Client: The target is a TnsA endonuclease N-terminal domain-containing protein from Arcobacteraceae.

Target sequence: MNQRKIKKSHISVSGYFSSYKSKRQINFESKLEHDFYLILEFDKTVKSYQEQPFKIYYTYQERKRRYTPDTLVNYIDGTQKVFEVKPIFKIQNDIELQEKIELQKQKIKEEKNLELCIFTDVDIDKIYMDNIKIIYNFAFIKENKEIQDKIKNELFKLNIQIPIKELLDKITNNQSDRLKYIPYVWNLVFNNLESIDFTKKITMASIINPKGLK

Starting minibinder: MKISKEEARRVVKEALEEYDPDKDYDSALELAKETFRRLGIKVPNPGYYLPYFRDPEGFNELLDALEELASEQQ

This is the structural model for those sequences.
């Protein structure tokens, strides 16, 4: 359950993120939070995650403070971490915040036996981020077994690395049919993240590797 | 599609004056939306075609496919 009420603002980016891993909508309050959730969706070591998982109380400058981490992440290996998501400039320019974060880390370790990690915009590679935003368009496509099987069969038959545009040439000679296959080719990439190099700009010339399919 | 590939290329050049697809994801998406709007072409989701807009050869391939799709819808 979320532990804080989400407010929509006409000044900042906020809304609902459809999580493929969690099979539910997750509220975000900033572009950086949205980007963080998307990074988690594409991280193979992440099993699931939950926004605003709990609150803790600590004392700072003789005042009782409440803190709710932004996200709890459950990893496939069974470990867990909690994350605070914040732009680096807000941390670098705020000594009180830095001191509070250290207290929050200590308290969360004491009470929950969890590590509090900080995610910032410095942690984002632009090429990678743009690529996963593009590929996430294909996470929730309507199933079409005939098309999906045709694409997989062609890739298994070829059994070589091939540009996406050339794969489409192998699937169909009809240019308008390419538009029908496009969502499903990229959905295959979404479901098989090792099939393509996300560190390079994704285009129709991007190389898909059949060895990355499962 | 009722316009020629030359007219379509001019439409995209005009849209590129407003939207740089290499700046960020949002700029690429707006270019795609504007391109389809100016061409008068209805697609299910402009975001499905973003990889086409990220290099010139990709865009030419998209135009060929859109021309064929438009003739099928007539």

Consultant: Every structure here, and every gain, loss or tie, is computed rather than measured.

Client: What do the binder mutations E68K and E72D do?

Consultant: The ranking is essentially unchanged. In the binder's fourth helix, E68 hydrogen-bonds to the backbone of target Q175, and E72 to target S176. K68 and the shorter D72 only graze S176, so those bonds seem dispensable.

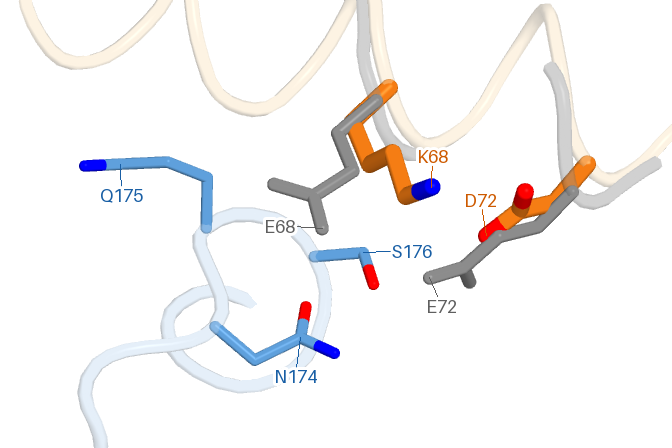
E68K and E72D near target N174, Q175 and S176, with old side chains gray, new ones orange and target residues blue. Only one of the repeated predictions is pictured each time, with dashes for its possible hydrogen bonds; the description keeps to bonds found in a majority of the models.

Client: How about Y52D with R54E?

Consultant: The variant ranks far lower. Y52, in the third helix, rests on target I182 and M204, while R54, in the next loop, lies against target I134, K201 and T203 and forms backbone hydrogen bonds. With acids there, no reliable pose emerges, possibly because burying negative charge on this largely nonpolar surface is costly.

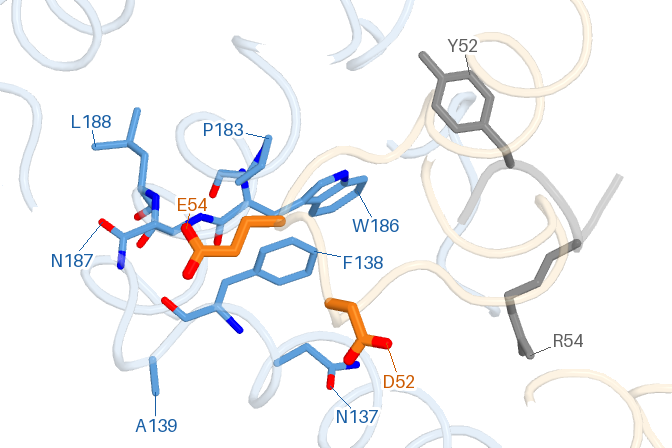
Y52D and R54E laid onto the earlier pose, with target residues including F138, P183 and W186.

Client: And D64F with L69R?

Consultant: That is a large predicted loss. In the fourth helix, F64 leans on target Q175, while R69 trades leucine's contact with target S176 for L179. Binder D22 also loses its salt bridge to target K201. Arginine may suit a leucine neighbor poorly, but neither mutation is isolated.

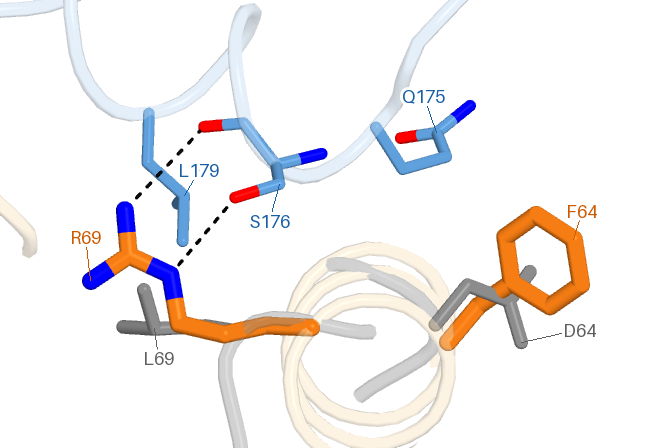
D64F and L69R beside target Q175, S176 and L179.

Client: What about E68R with E72D?

Consultant: It ties with the running best. R68 still touches target Q175, but the hydrogen bonds from both glutamates disappear. Again, this edge appears tolerant of a charge reversal.

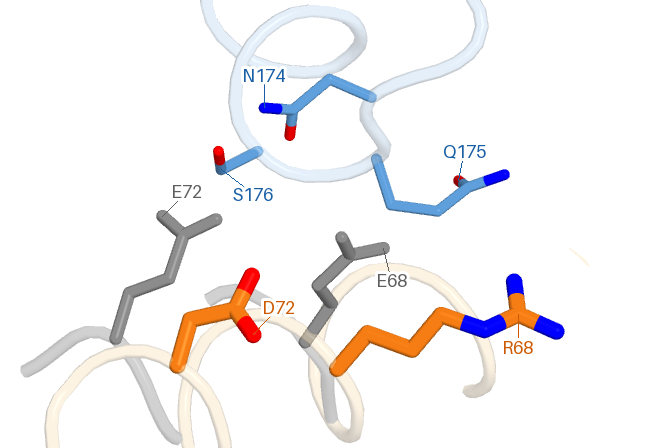
E68R and E72D beside target N174, Q175 and S176.

Client: How do Y25Q and G47H fare?

Consultant: The ranking holds steady. Y25, in the second helix, covers target K133 and I134 and hydrogen-bonds to D130 and N137; glutamine keeps only K133. In the third helix, H47 settles against target N137, which glycine hardly reaches, perhaps offsetting the loss.

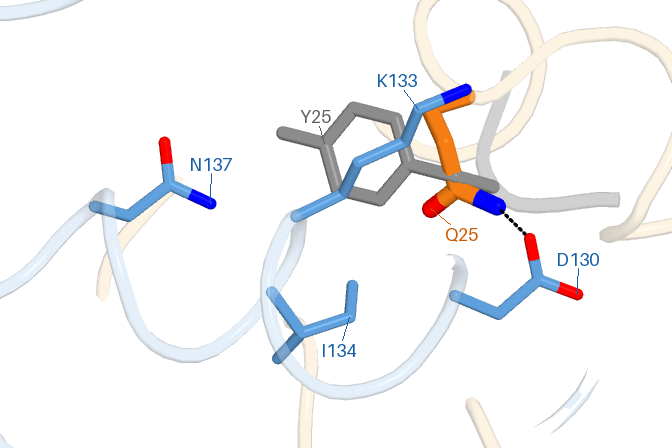
Y25Q with target D130, K133, I134 and N137.

Client: What follows from D64P and L66M?

Consultant: Neither a gain nor a loss is predicted. P64 makes closer contact with target Q175 than aspartate does, while M66 gives up leucine's faint touch on target L179. Both positions look peripheral.

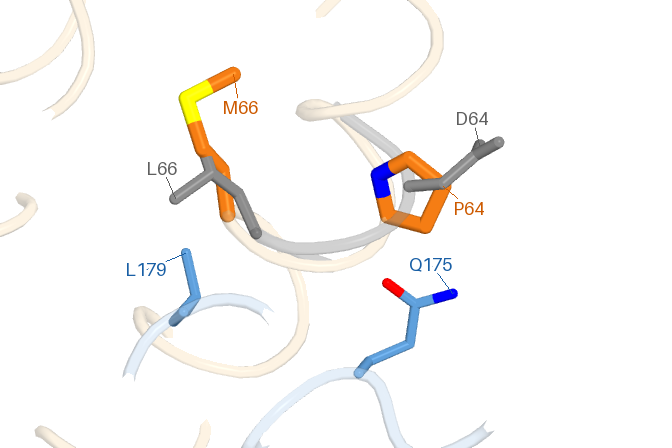
D64P and L66M near target Q175 and L179.

Client: And R54L with E61M?

Consultant: They rank level with the running best, still the starting design. L54 keeps target I134, T203 and the backbone bond to K201, but loses the bond to I202. M61, in the fourth helix, retains target K165 and adds M204, which might compensate.

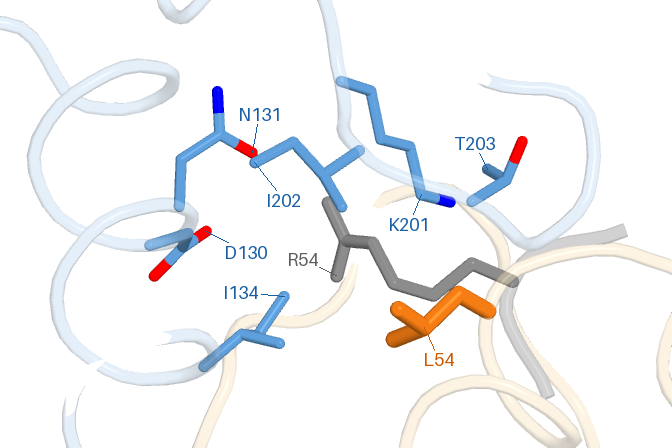
R54L among target residues including I134, K201, I202 and T203.

Client: What happens with Y25F and Y48L?

Consultant: The modelled interface deteriorates. F25 stays on target K133 and I134 but drops tyrosine's hydrogen bonds. In the third helix, Y48 spans target F138, I141 and P183, whereas leucine reaches only N137 and F138. Binder Y49 also leaves target L179 and I182. Thinner hydrophobic coverage is a plausible cause.

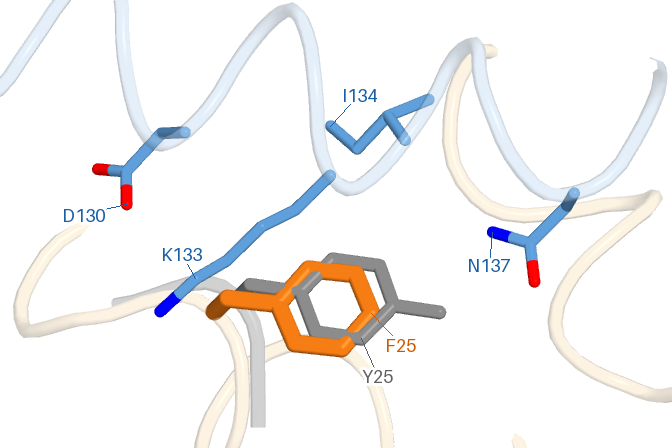
Y25F beside target D130, K133, I134 and N137.

Client: How about D24K with G47N?

Consultant: The pair is predicted to impair binding. N47 gains a hydrogen bond to target N137, but K24, replacing a loop aspartate with little contact, puts positive charge near target K201. The salt bridge from binder D22 to that lysine vanishes, so repulsion may outweigh the new bond.

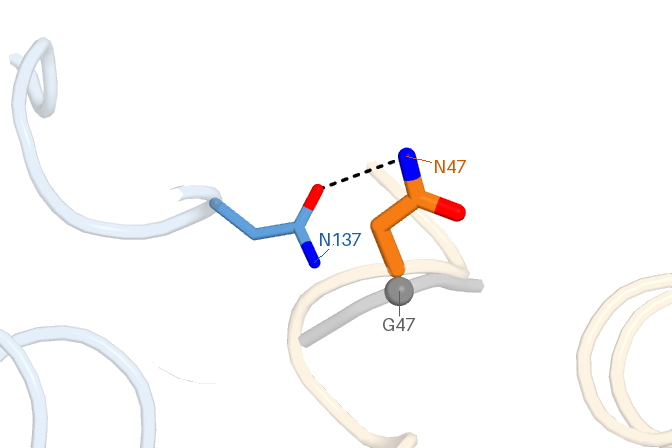
G47N next to target N137.

Client: And Y52I with R54W?

Consultant: This ranks much worse. I52 keeps target M204 but loses I182. W54 lies on target D130, I134 and K201 without arginine's hydrogen bonds, and binder Y49 slips off target L179 and I182. The rigid indole may disturb how the third helix sits.

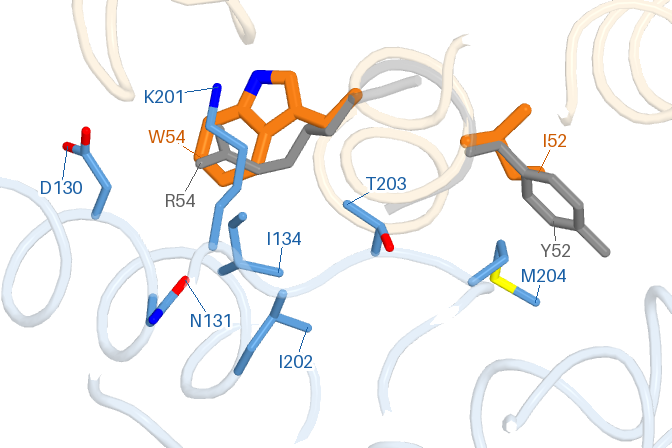
Y52I and R54W with target residues including D130, I134, K201 and M204.

Client: What do Y25A and E57S give?

Consultant: They give a predicted loss. A25 retains the backbone bond to target D130 and touches K133 and I134, but cannot reach N137. In the fourth helix, S57 swaps a salt bridge with target K165 for a hydrogen bond. Either the missing ring or the missing charge could matter.

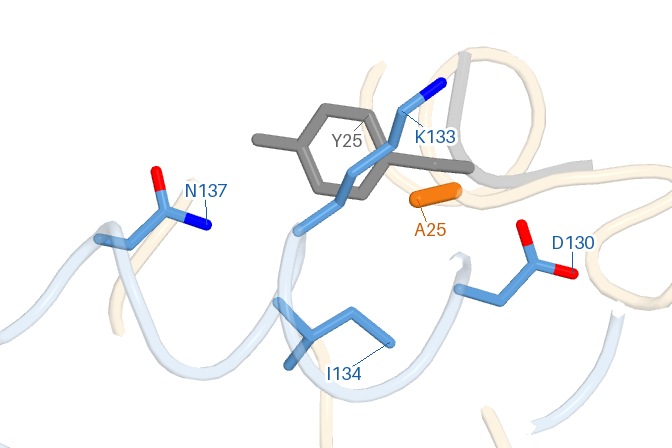
Y25A facing target D130, K133, I134 and N137.

Client: What about Y48W?

Consultant: It is predicted to improve binding and becomes the running best. Tryptophan keeps tyrosine's contacts with target F138, I141 and P183, adds packing against N137 and hydrogen-bonds to its backbone. The larger ring, with its NH donor, seems well matched to a hydrophobic patch with a polar rim.

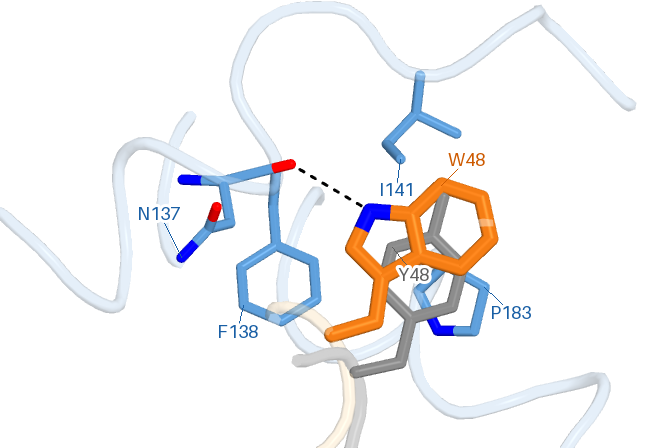
Y48W against target N137, F138, I141 and P183.

Client: On that design, how do E30T and Y52V do?

Consultant: The ranking barely moves. Position 30, in the second helix, has no lasting target contact either way. V52 holds target M204 and releases I182, while binder D55 and E61 gain salt bridges to target K165 and R178. Since a smaller hydrophobe is tolerated here, R54W looks the likelier culprit in its earlier pairing with Y52I.

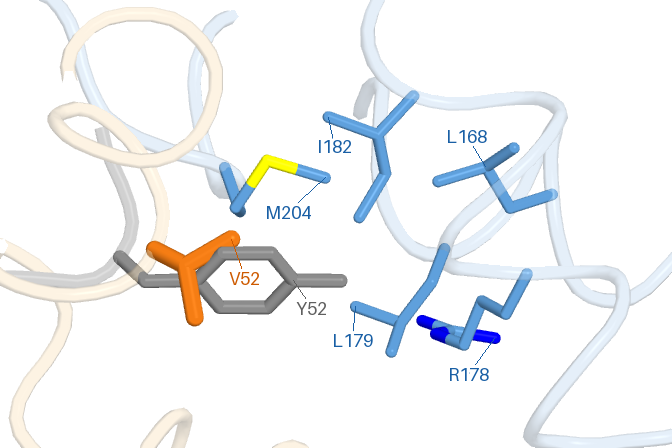
Y52V near target residues including L179, I182 and M204.

Client: And G47T with W48I?

Consultant: The modelled interface deteriorates sharply. T47 meets target N137, but I48 retains only F138, giving up I141, P183 and the backbone bond to N137. As with leucine, a branched aliphatic side chain seems too small for this patch, although threonine could share the blame.

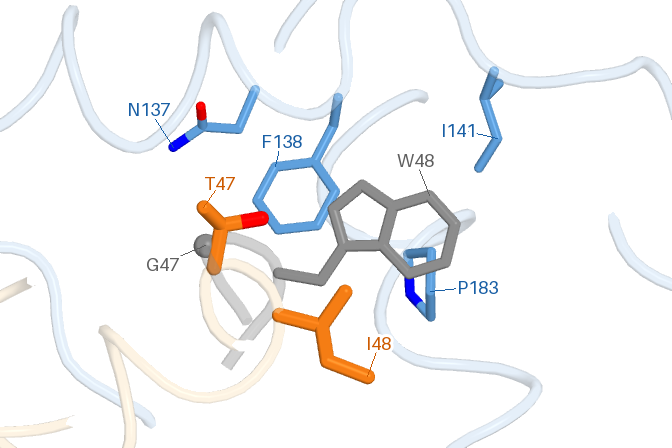
G47T and W48I with target N137, F138, I141 and P183.

Client: What comes of L16K and D64N?

Consultant: They rank higher, and both are carried forward. Their own contacts don't explain it: position 16, in the first helix, stays off the target, and N64 skims target Q175 just as aspartate does. Elsewhere, binder R54 gains a hydrogen bond to target N131 and binder E61 a salt bridge to target R178, while backbone bonds to target K126 disappear.

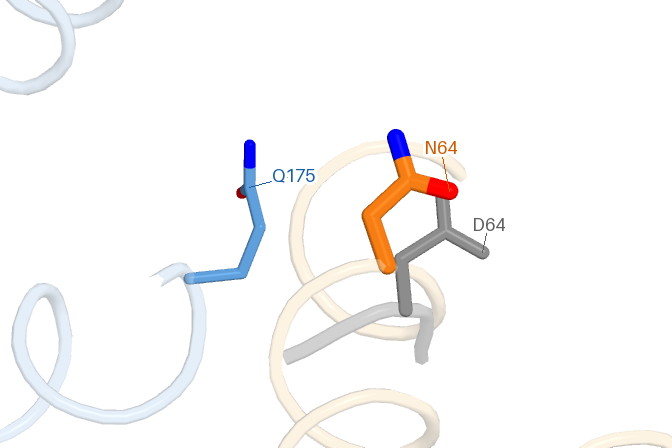
D64N beside target Q175.

Client: How about G47A with A65V?

Consultant: The modelled interface improves, making this the running best. A47 puts a methyl group against target N137, and alanine generally favors a helix more than glycine does. In the fourth helix, V65 contacts target Q175 and R178 where alanine touches L179, and binder L69 picks up Q175. Both may fill small gaps, though their contributions can't be separated.

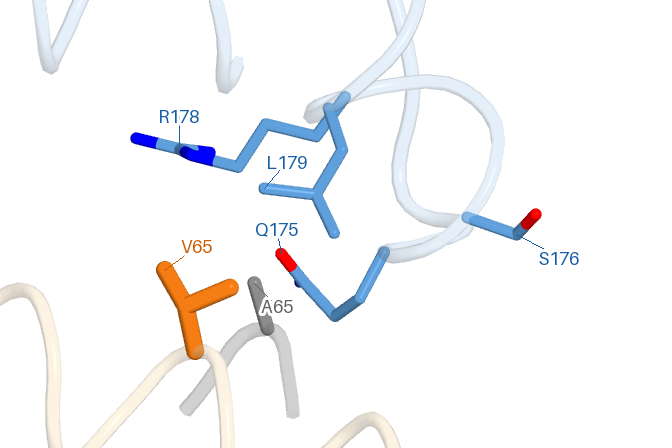
A65V with target Q175, S176, R178 and L179.

Client: What does R54L do on its own here?

Consultant: It ranks worse. Leucine preserves contact with target I134 and the backbone bond to K201, but loses arginine's hydrogen bonds to N131 and I202. Binder L50 also leaves target I134. Arginine's polar tip thus appears useful; the earlier tie may reflect help from E61M, or the absence then of an N131 bond to lose.

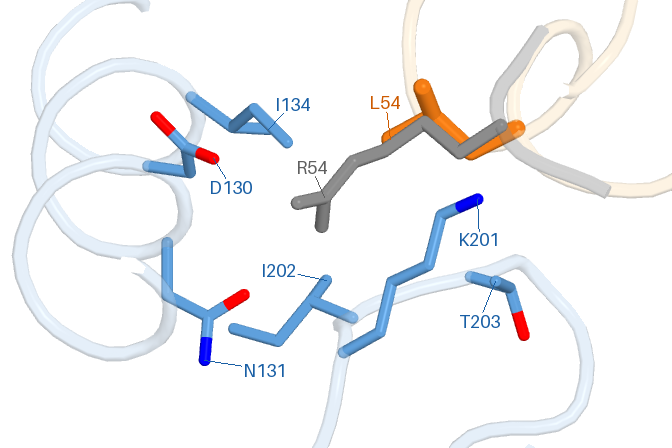
R54L near target residues including N131, I134, K201 and I202.

Client: And R9E with K23E?

Consultant: No real change is predicted, so neither is kept. Position 9, in the first helix, is away from the target, and loop residue K23 only brushes target K126 before glutamate ends that contact. Their charges seem to matter little.

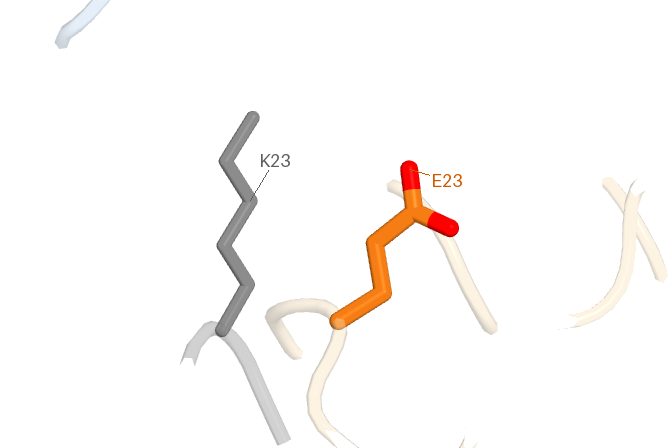
K23E, with no target residue close enough to draw.

Client: Which design is best overall?

Consultant: The one carrying L16K, G47A, Y48W, D64N and A65V, which ranks far above the start and has a confidently predicted interface.

Final sequence: MKISKEEARRVVKEAKEEYDPDKDYDSALELAKETFRRLGIKVPNPAWYLPYFRDPEGFNELLNVLEELASEQQ

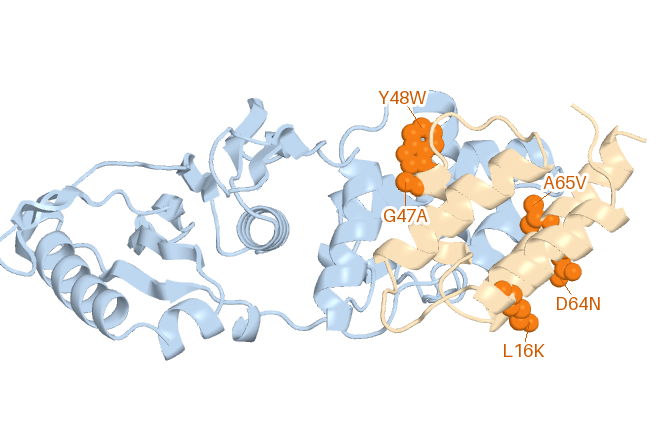
The final complex, with the target pale blue, the binder pale orange and side chains that differ from the start as orange spheres.

Client: So what does this target want from a binder?

Consultant: The predictions favor a hydrophobic third helix with hydrogen bonds around its edges. The clearest preference is tryptophan at binder position 48, covering target F138, I141 and P183 and bonding to the N137 backbone. Binder Y49, L50 and P51 cover target L179, I182, I134, W186 and M204, though they are never varied. Position 52 can be tyrosine or a smaller hydrophobe against target M204.

At binder position 54, the predictions favor arginine, whose long chain lies on target I134 while it bonds to N131 and I202. Binder Y25 is worth keeping over target K133 and I134, though it is not indispensable. Small nonpolar residues at 47 and 65 are favored as a pair, as are K16 and N64, while binder 68 and 72 tolerate change.

The predictions argue against leucine or isoleucine at 48, acids at 52 and 54, tryptophan at 54, lysine at 24 near target K201, and F64 with R69. Those warnings come from paired mutations, so the blame on any one residue remains an inference.